# Side-chain changes in a minibinder against a DUF3991 protein

The target is a DUF3991 domain-containing protein from *Holdemanella biformis*.

Target sequence: MYLDHAGSNKAFSFSYTNTNRDELHVFEAAIDLLSYMTILKENNENFVTKNYLSLAGANNQANGDIPIFLKSFLSRHPNIKTIVFHLDNDEVGTSAATYMMNRLKNKYHCTDQHPTKYKDVNEELQEMKKV

Starting minibinder sequence: QLFVKKLLEGIMTKKEFEKFIEKASLEELAKVFKAFMKKLGLKQIYAPIEKNGKRETYKVILENNKIKLIKL

Folding the sequences together gives this model.
Amino acid sequence: MYLDHAGSNKAFSFSYTNTNRDELHVFEAAIDLLSYMTILKENNENFVTKNYLSLAGANNQANGDIPIFLKSFLSRHPNIKTIVFHLDNDEVGTSAATYMMNRLKNKYHCTDQHPTKYKDVNEELQEMKKV
Amino acid sequence: QLFVKKLLEGIMTKKEFEKFIEKASLEELAKVFKAFMKKLGLKQIYAPIEKNGKRETYKVILENNKIKLIKL
Repeated sequence: MYLDHAGSNKAFSFSYTNTNRDELHVFEAAIDLLSYMTILKENNENFVTKNYLSLAGANNQANGDIPIFLKSFLSRHPNIKTIVFHLDNDEVGTSAATYMMNRLKNKYHCTDQHPTKYKDVNEELQEMKKV
Repeated sequence: QLFVKKLLEGIMTKKEFEKFIEKASLEELAKVFKAFMKKLGLKQIYAPIEKNGKRETYKVILENNKIKLIKL
């Protein structure tokens, strides 16, 4: 196990794949993705029937392209036909989701399901765990 | 240990999580992966990591209560 730089991870992403399914759920950060899967589990929903990817932040759009983690994921998973965005409920997250959807709409069916009541999916889970 | 407990109980903030992950060793990350994979019943996930401008993707396998990291 190689460590070049002790205790520093500049960008971190998480994904779960199910190659039999064509729906991808996209999140701003890994903890939001994990929170969403937890919410589905708590609601007795089958959460392994979907594909999931976190982006390591909403503003990774350098040079007018979609974020590299999303681009590489879609390249490796040609089964994906539908993309559902769950970015943060703020101007940055909304703008990023709109941008990605506009870039991807010619090949994918894209929808935006960002949180409406909370800032992000992790906050939604935290509120569920309160009495 | 407290970090993992807070995370699994859903009381960890995004800021707290990101602070931990930024400084975490691969060993600490493996503990986080193991805890989540066990809670959710997952056998396999992928973890892309960017360090010093280089992206490496690890296939993370939970087998016999142990984490195996395979660099792709």

All structures and outcomes here come from computational prediction, and none has been measured in an experiment.

## Variant 1: Glu9Tyr and Lys14Phe

In the starting binder, the first parent, Glu9 in helix 1 grazes target Lys129. Lys14 in helix 2 rests on target Ile31 and forms salt bridges with Asp32, Asp88 and Asp120.

Making both aromatic is predicted to impair binding, so the parent stays. No reliable pose emerges to show new contacts. Removing a positive charge from the aspartate cluster is a plausible cause, though the changes are not separated.

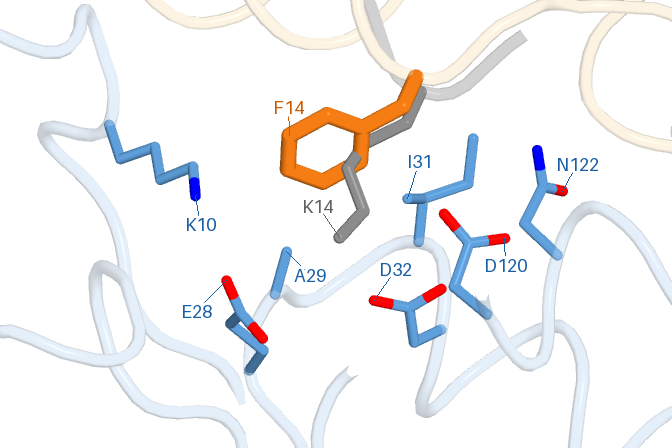
Lys14Phe, with the old side chain in gray, the new in orange, and target residues including Ile31, Asp32 and Asp120 in blue. Here and below, any dashes link polar atoms that lie close in one sampled model; only those that persist from model to model count as bonds in the text.

## Variant 2: Leu40Phe

Leu40, in binder helix 3, lies against target Met37 and Phe47. Phenylalanine comes out ahead in the prediction, and this variant becomes the parent.

The ring keeps those contacts and reaches target Thr38 and Lys41, probably filling the site more completely. Elsewhere, backbone hydrogen bonds form with target Gln126 and Lys129, while those with Asn9 disappear.

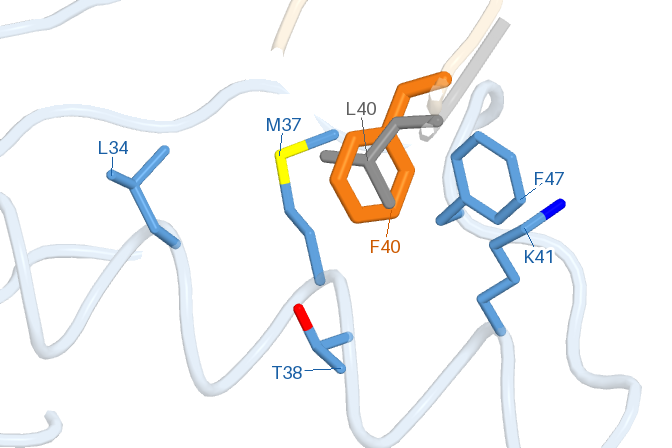
Leu40Phe among target Met37, Thr38, Lys41 and Phe47.

## Variant 3: Ile11Leu and Ile45Met

The binder's loop residue Ile11 touches target Lys129, and Ile45 in strand 1 touches target Phe14. Predicted binding is essentially unchanged, and neither change is kept.

Leucine and methionine retain the same partners, suggesting that these sites tolerate other hydrophobic side chains of similar size.

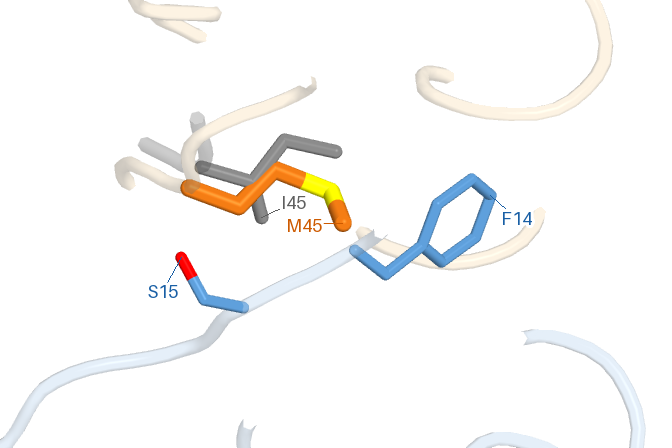
Ile45Met beside target Phe14 and Ser15.

## Variant 4: Lys14Arg and Phe40Tyr

Binder Lys14 pairs with the target's aspartate cluster, while Phe40 meets target Met37, Thr38, Lys41 and Phe47. Together the changes are predicted to weaken binding greatly and are dropped.

Arginine keeps the salt bridges but sits near the positive charge of target Lys119. Tyrosine hydrogen-bonds to target Thr38 and loses Met37. Charge repulsion, a poorly accommodated hydroxyl, or both could be responsible.

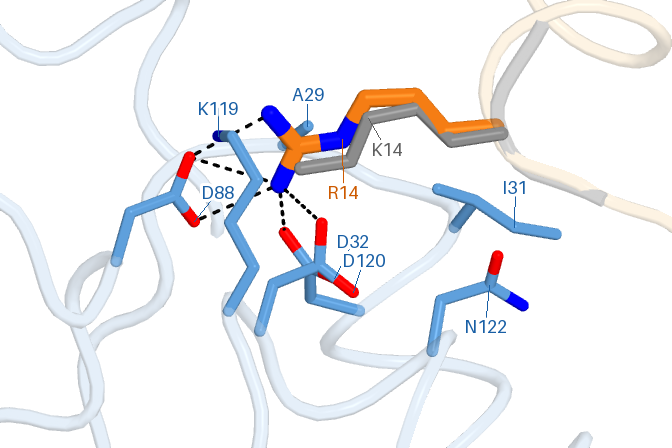
Lys14Arg with target Asp32, Asp88, Lys119 and Asp120.

## Variant 5: Met12Tyr

Met12, in a binder loop, leans on target Ile31 and makes backbone hydrogen bonds with Asn122 and Gln126. Tyrosine is expected to hurt, so methionine stays.

Of those contacts, only the bond to Gln126 survives. A rigid ring may fit this spot less easily than a flexible chain.

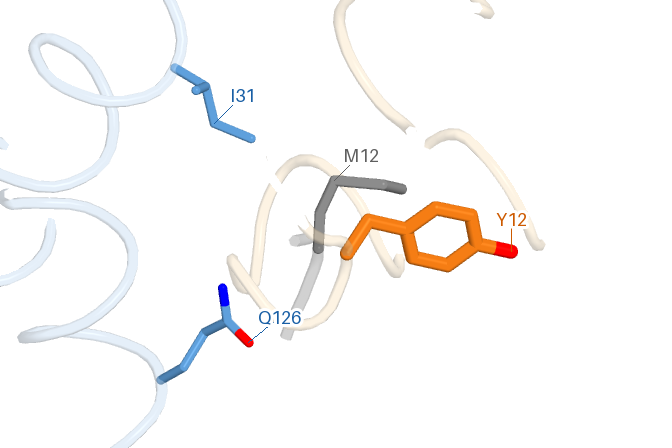
Met12Tyr near target Ile31 and Gln126.

## Variant 6: Phe17Asn

From binder helix 2, Phe17 contacts target Phe12, Ala30, Ile31 and Leu34. The variant comes out far behind in the prediction and is discarded.

Asparagine reaches only Ile31. It is probably too small and polar to cover this hydrophobic patch.

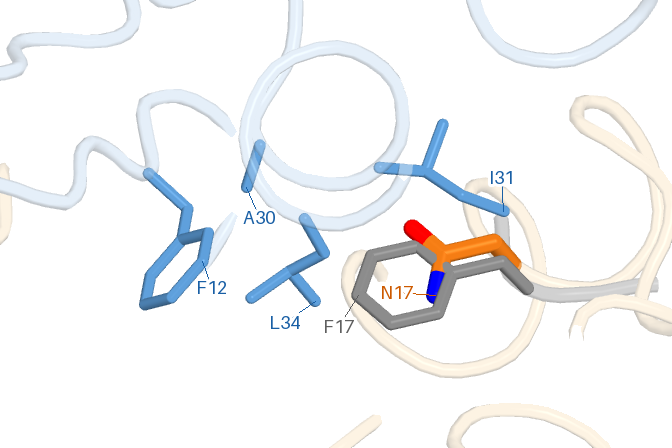
Phe17Asn facing target Phe12, Ala30, Ile31 and Leu34.

## Variant 7: Glu22Asp and Leu42Ala

Glu22 in binder helix 2 just brushes target Lys10, and the loop residue Leu42 sits against target Tyr16. The prediction puts this variant about level with the parent, which is retained.

Aspartate skims target Gly7, Ser8 and Asn9, and alanine hardly reaches Tyr16. Neither original side chain seems essential, although opposing effects could cancel.

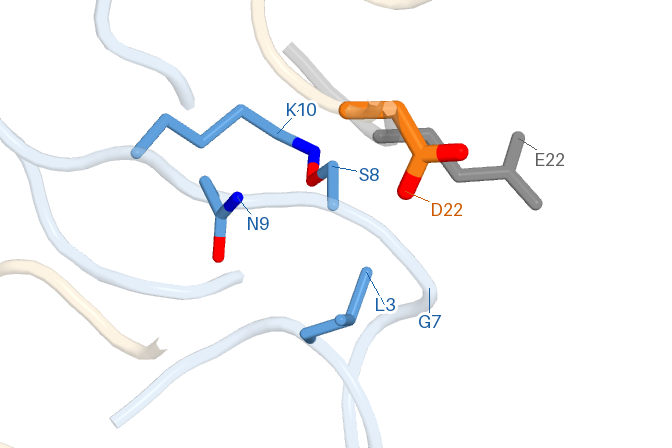
Glu22Asp near target Gly7, Ser8, Asn9 and Lys10.

## Variant 8: Phe36Gly

Phe36, in binder helix 3, covers target Phe14, Leu34 and Met37. Glycine is predicted to destabilize the complex and is not adopted.

It makes no consistent target contact, and binder Phe17 also loses target Leu34. The likely cost is lost hydrophobic packing, and glycine may loosen the helix too.

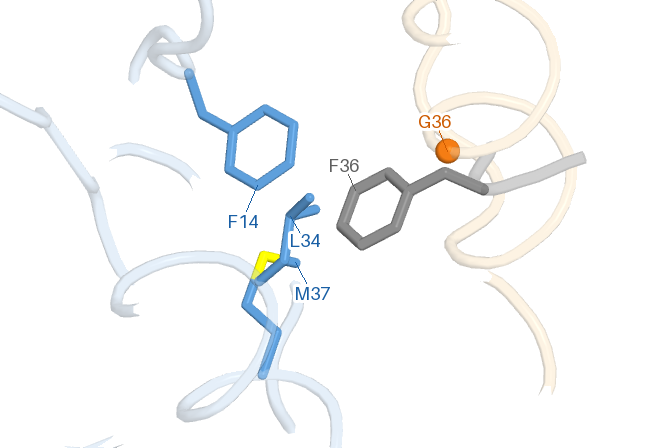
Phe36Gly opposite target Phe14, Leu34 and Met37.

## Variant 9: Phe36Ile

The same binder ring, lying on target Phe14, Leu34 and Met37, now becomes isoleucine. This is expected to make little difference, and the parent keeps Phe36.

Isoleucine contacts only Leu34, while backbone hydrogen bonds to target Asn9 return elsewhere. Set beside glycine, this suggests that some hydrophobic bulk matters here, but that it need not be aromatic.

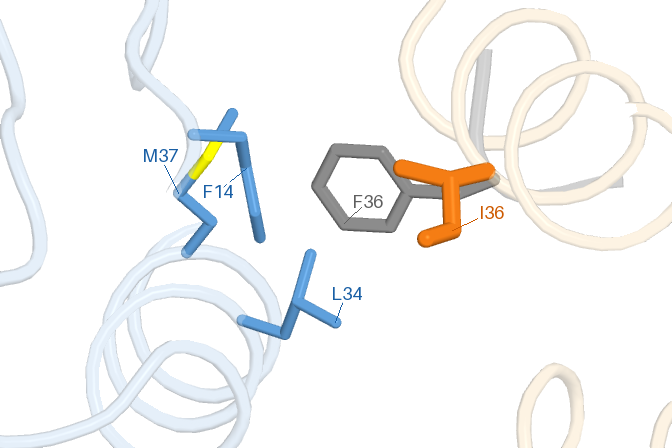
Phe36Ile opposite target Phe14, Leu34 and Met37.

## Variant 10: Ile11Val and Phe40Trp

Binder Ile11 rests on target Lys129, and Phe40 sits among target Met37, Thr38, Lys41 and Phe47. The pair of changes is predicted to impair binding, leaving the parent in place.

Valine trades Lys129 for a faint contact with target Gln126. Tryptophan holds Lys41 and Phe47 but loses Met37 and Thr38. Its ring may be too large, though the shorter valine could also contribute.

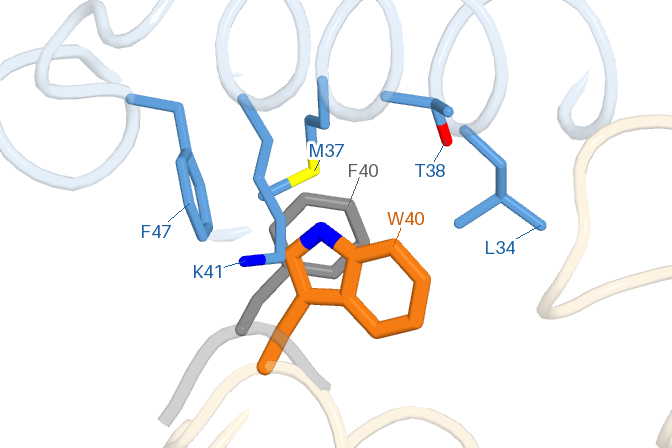
Phe40Trp among target Met37, Thr38, Lys41 and Phe47.

## Variant 11: Phe33Leu and Lys51Gln

Phe33 in binder helix 3 contacts target Phe12, while Lys51 in strand 1 scarcely meets target Lys10. This variant is predicted to strengthen binding, and both changes pass into the new parent.

Leucine lies against target Phe14, glutamine settles on Lys10, and binder Ala47 picks up target Phe12. The gain may reflect hydrophobic repacking or the removal of a positive charge near Lys10, but neither change is tested alone.

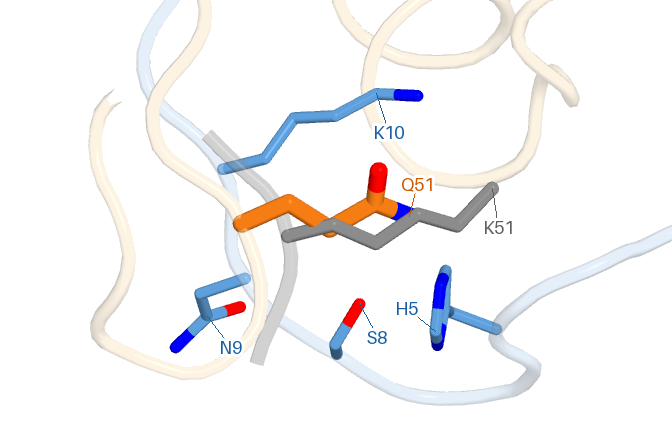
Lys51Gln with target His5, Ser8, Asn9 and Lys10.

## Variant 12: Tyr46Glu

Tyr46 in binder strand 1 pairs backbone to backbone with target Ser15. Glutamate comes out behind in the prediction and is set aside.

The backbone bond persists and a salt bridge to target Arg76 appears, so the contacts do not explain the result. One possibility is that glutamate supports a β-strand less well than tyrosine does.

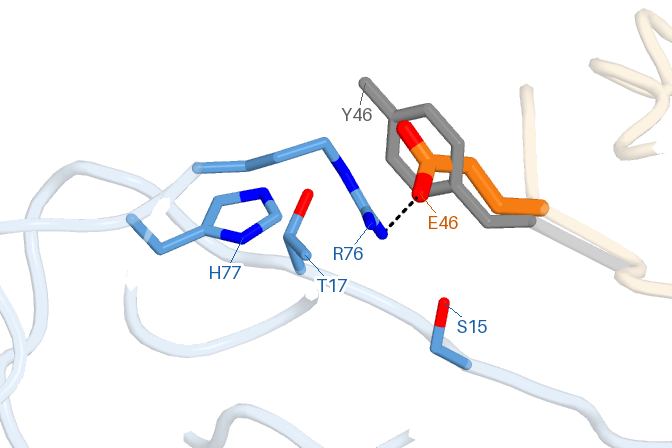
Tyr46Glu near target Ser15, Thr17 and Arg76.

## Variant 13: Phe36Ile and Ile49Glu

In this parent, Phe36 touches target Leu34 and Met37, and Ile49 in strand 1 touches target Phe12. The combination is predicted to destabilize the complex severely and is not carried forward.

Ile36 keeps only Leu34. Glu49 leaves Phe12 and merely grazes target Met1 and Tyr2, while the binder strand loses backbone bonds to target Ala11 and Ser13. Since Phe36Ile is about neutral in variant 9, the new charge is the likelier cause, though the parent has changed since then.

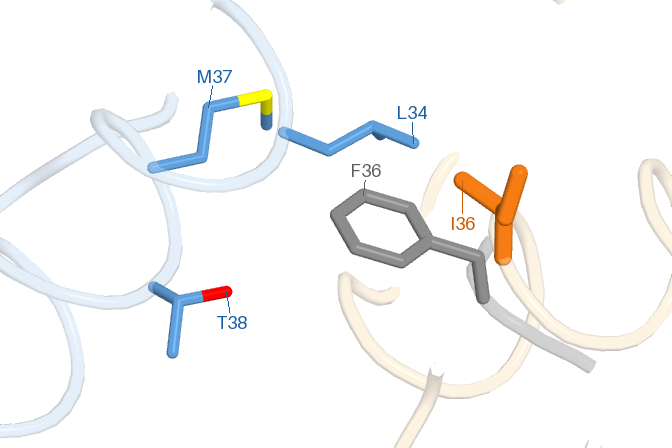
Phe36Ile beside target Leu34, Met37 and Thr38.

## Variant 14: Lys14Arg and Phe40Leu

Binder Lys14 bridges the target aspartates and contacts Ile31 and Asn122, while Phe40 spans target Met37, Thr38, Lys41 and Phe47. These changes are expected to hurt badly, and the parent stands.

Arginine again keeps the salt bridges and approaches target Lys119, this time losing Ile31 and Asn122. Leucine gives up Thr38. This variant alone cannot distinguish repulsion from lost packing.

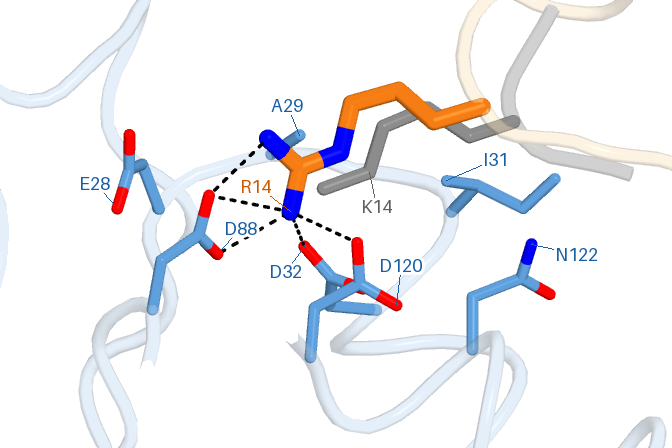
Lys14Arg with target Ala29, Asp32, Asp88 and Asp120.

## Variant 15: Phe40Leu

Only binder Phe40 changes here, at its site on target Met37, Thr38, Lys41 and Phe47. The return to leucine is predicted to weaken binding sharply, so phenylalanine remains.

Leucine reaches just Met37 and Phe47, and binder Glu9, Gly10 and Ile11 lose their contacts around target Gln126 and Lys129. This mirrors variant 2 and suggests that the ring helps seat the binder as a whole. It could also account for variant 14, leaving arginine's own effect unresolved.

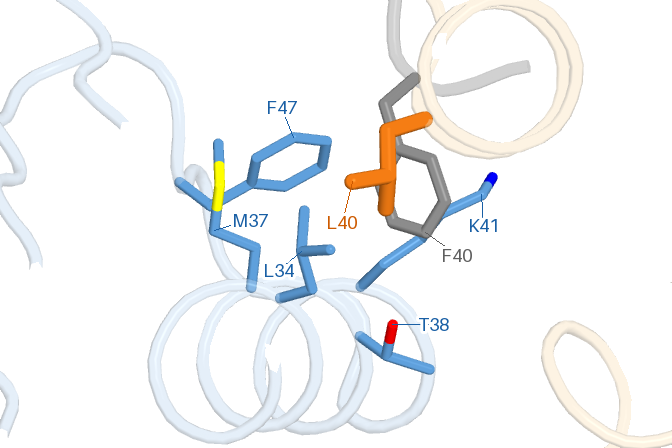
Phe40Leu among target Met37, Thr38, Lys41 and Phe47.

## Variant 16: Pro48Val

Pro48, in binder strand 1, shares a backbone hydrogen bond with target Ser13 and lies against Ser13 and Phe69. Valine is predicted to improve binding and is kept.

Its partners are the same, while binder Ile49 gains contact with target Lys10. Contacts explain little here, but β-branched valine probably suits the paired strand better than proline does.

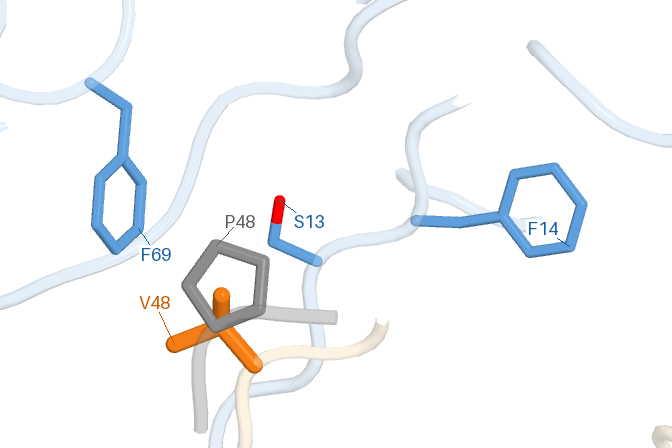
Pro48Val next to target Ser13, Phe14 and Phe69.

## Final design: Phe33Leu, Leu40Phe, Pro48Val and Lys51Gln

Variant 16 is the best design overall. It comes out far ahead of the start in the prediction, with a confidently modelled interface.

Final sequence: QLFVKKLLEGIMTKKEFEKFIEKASLEELAKVLKAFMKKFGLKQIYAVIEQNGKRETYKVILENNKIKLIKL

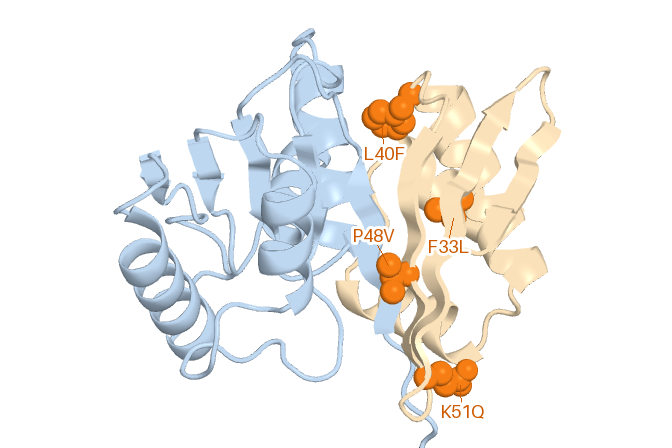
The final complex, with the target in pale blue, the binder in pale orange and the side chains that differ from the start as orange spheres.

## What this target wants from a binder

The predictions favor well-fitted hydrophobic side chains along the target helix running through Ile31, Leu34 and Met37. Binder position 40 prefers phenylalanine to leucine, while tyrosine and tryptophan, tested only alongside other changes, appear in variants that fall behind. Position 17 favors phenylalanine over small, polar asparagine. Position 36 seems to need hydrophobic bulk, and position 12 favors methionine over tyrosine.

At the target's aspartate cluster, lysine is the best-supported choice for binder position 14, although no replacement is tested alone.

Along target Ala11 to Ser15, the predictions favor a paired binder strand with Tyr46, Val48 and a hydrophobic residue at 49. Binder Gln51 and Leu33 are favored as a pair. Avoid stripping the hydrophobic contacts at 17, 36 and 40, and be wary of glutamate at 46 or 49, since even a new salt bridge need not improve predicted binding.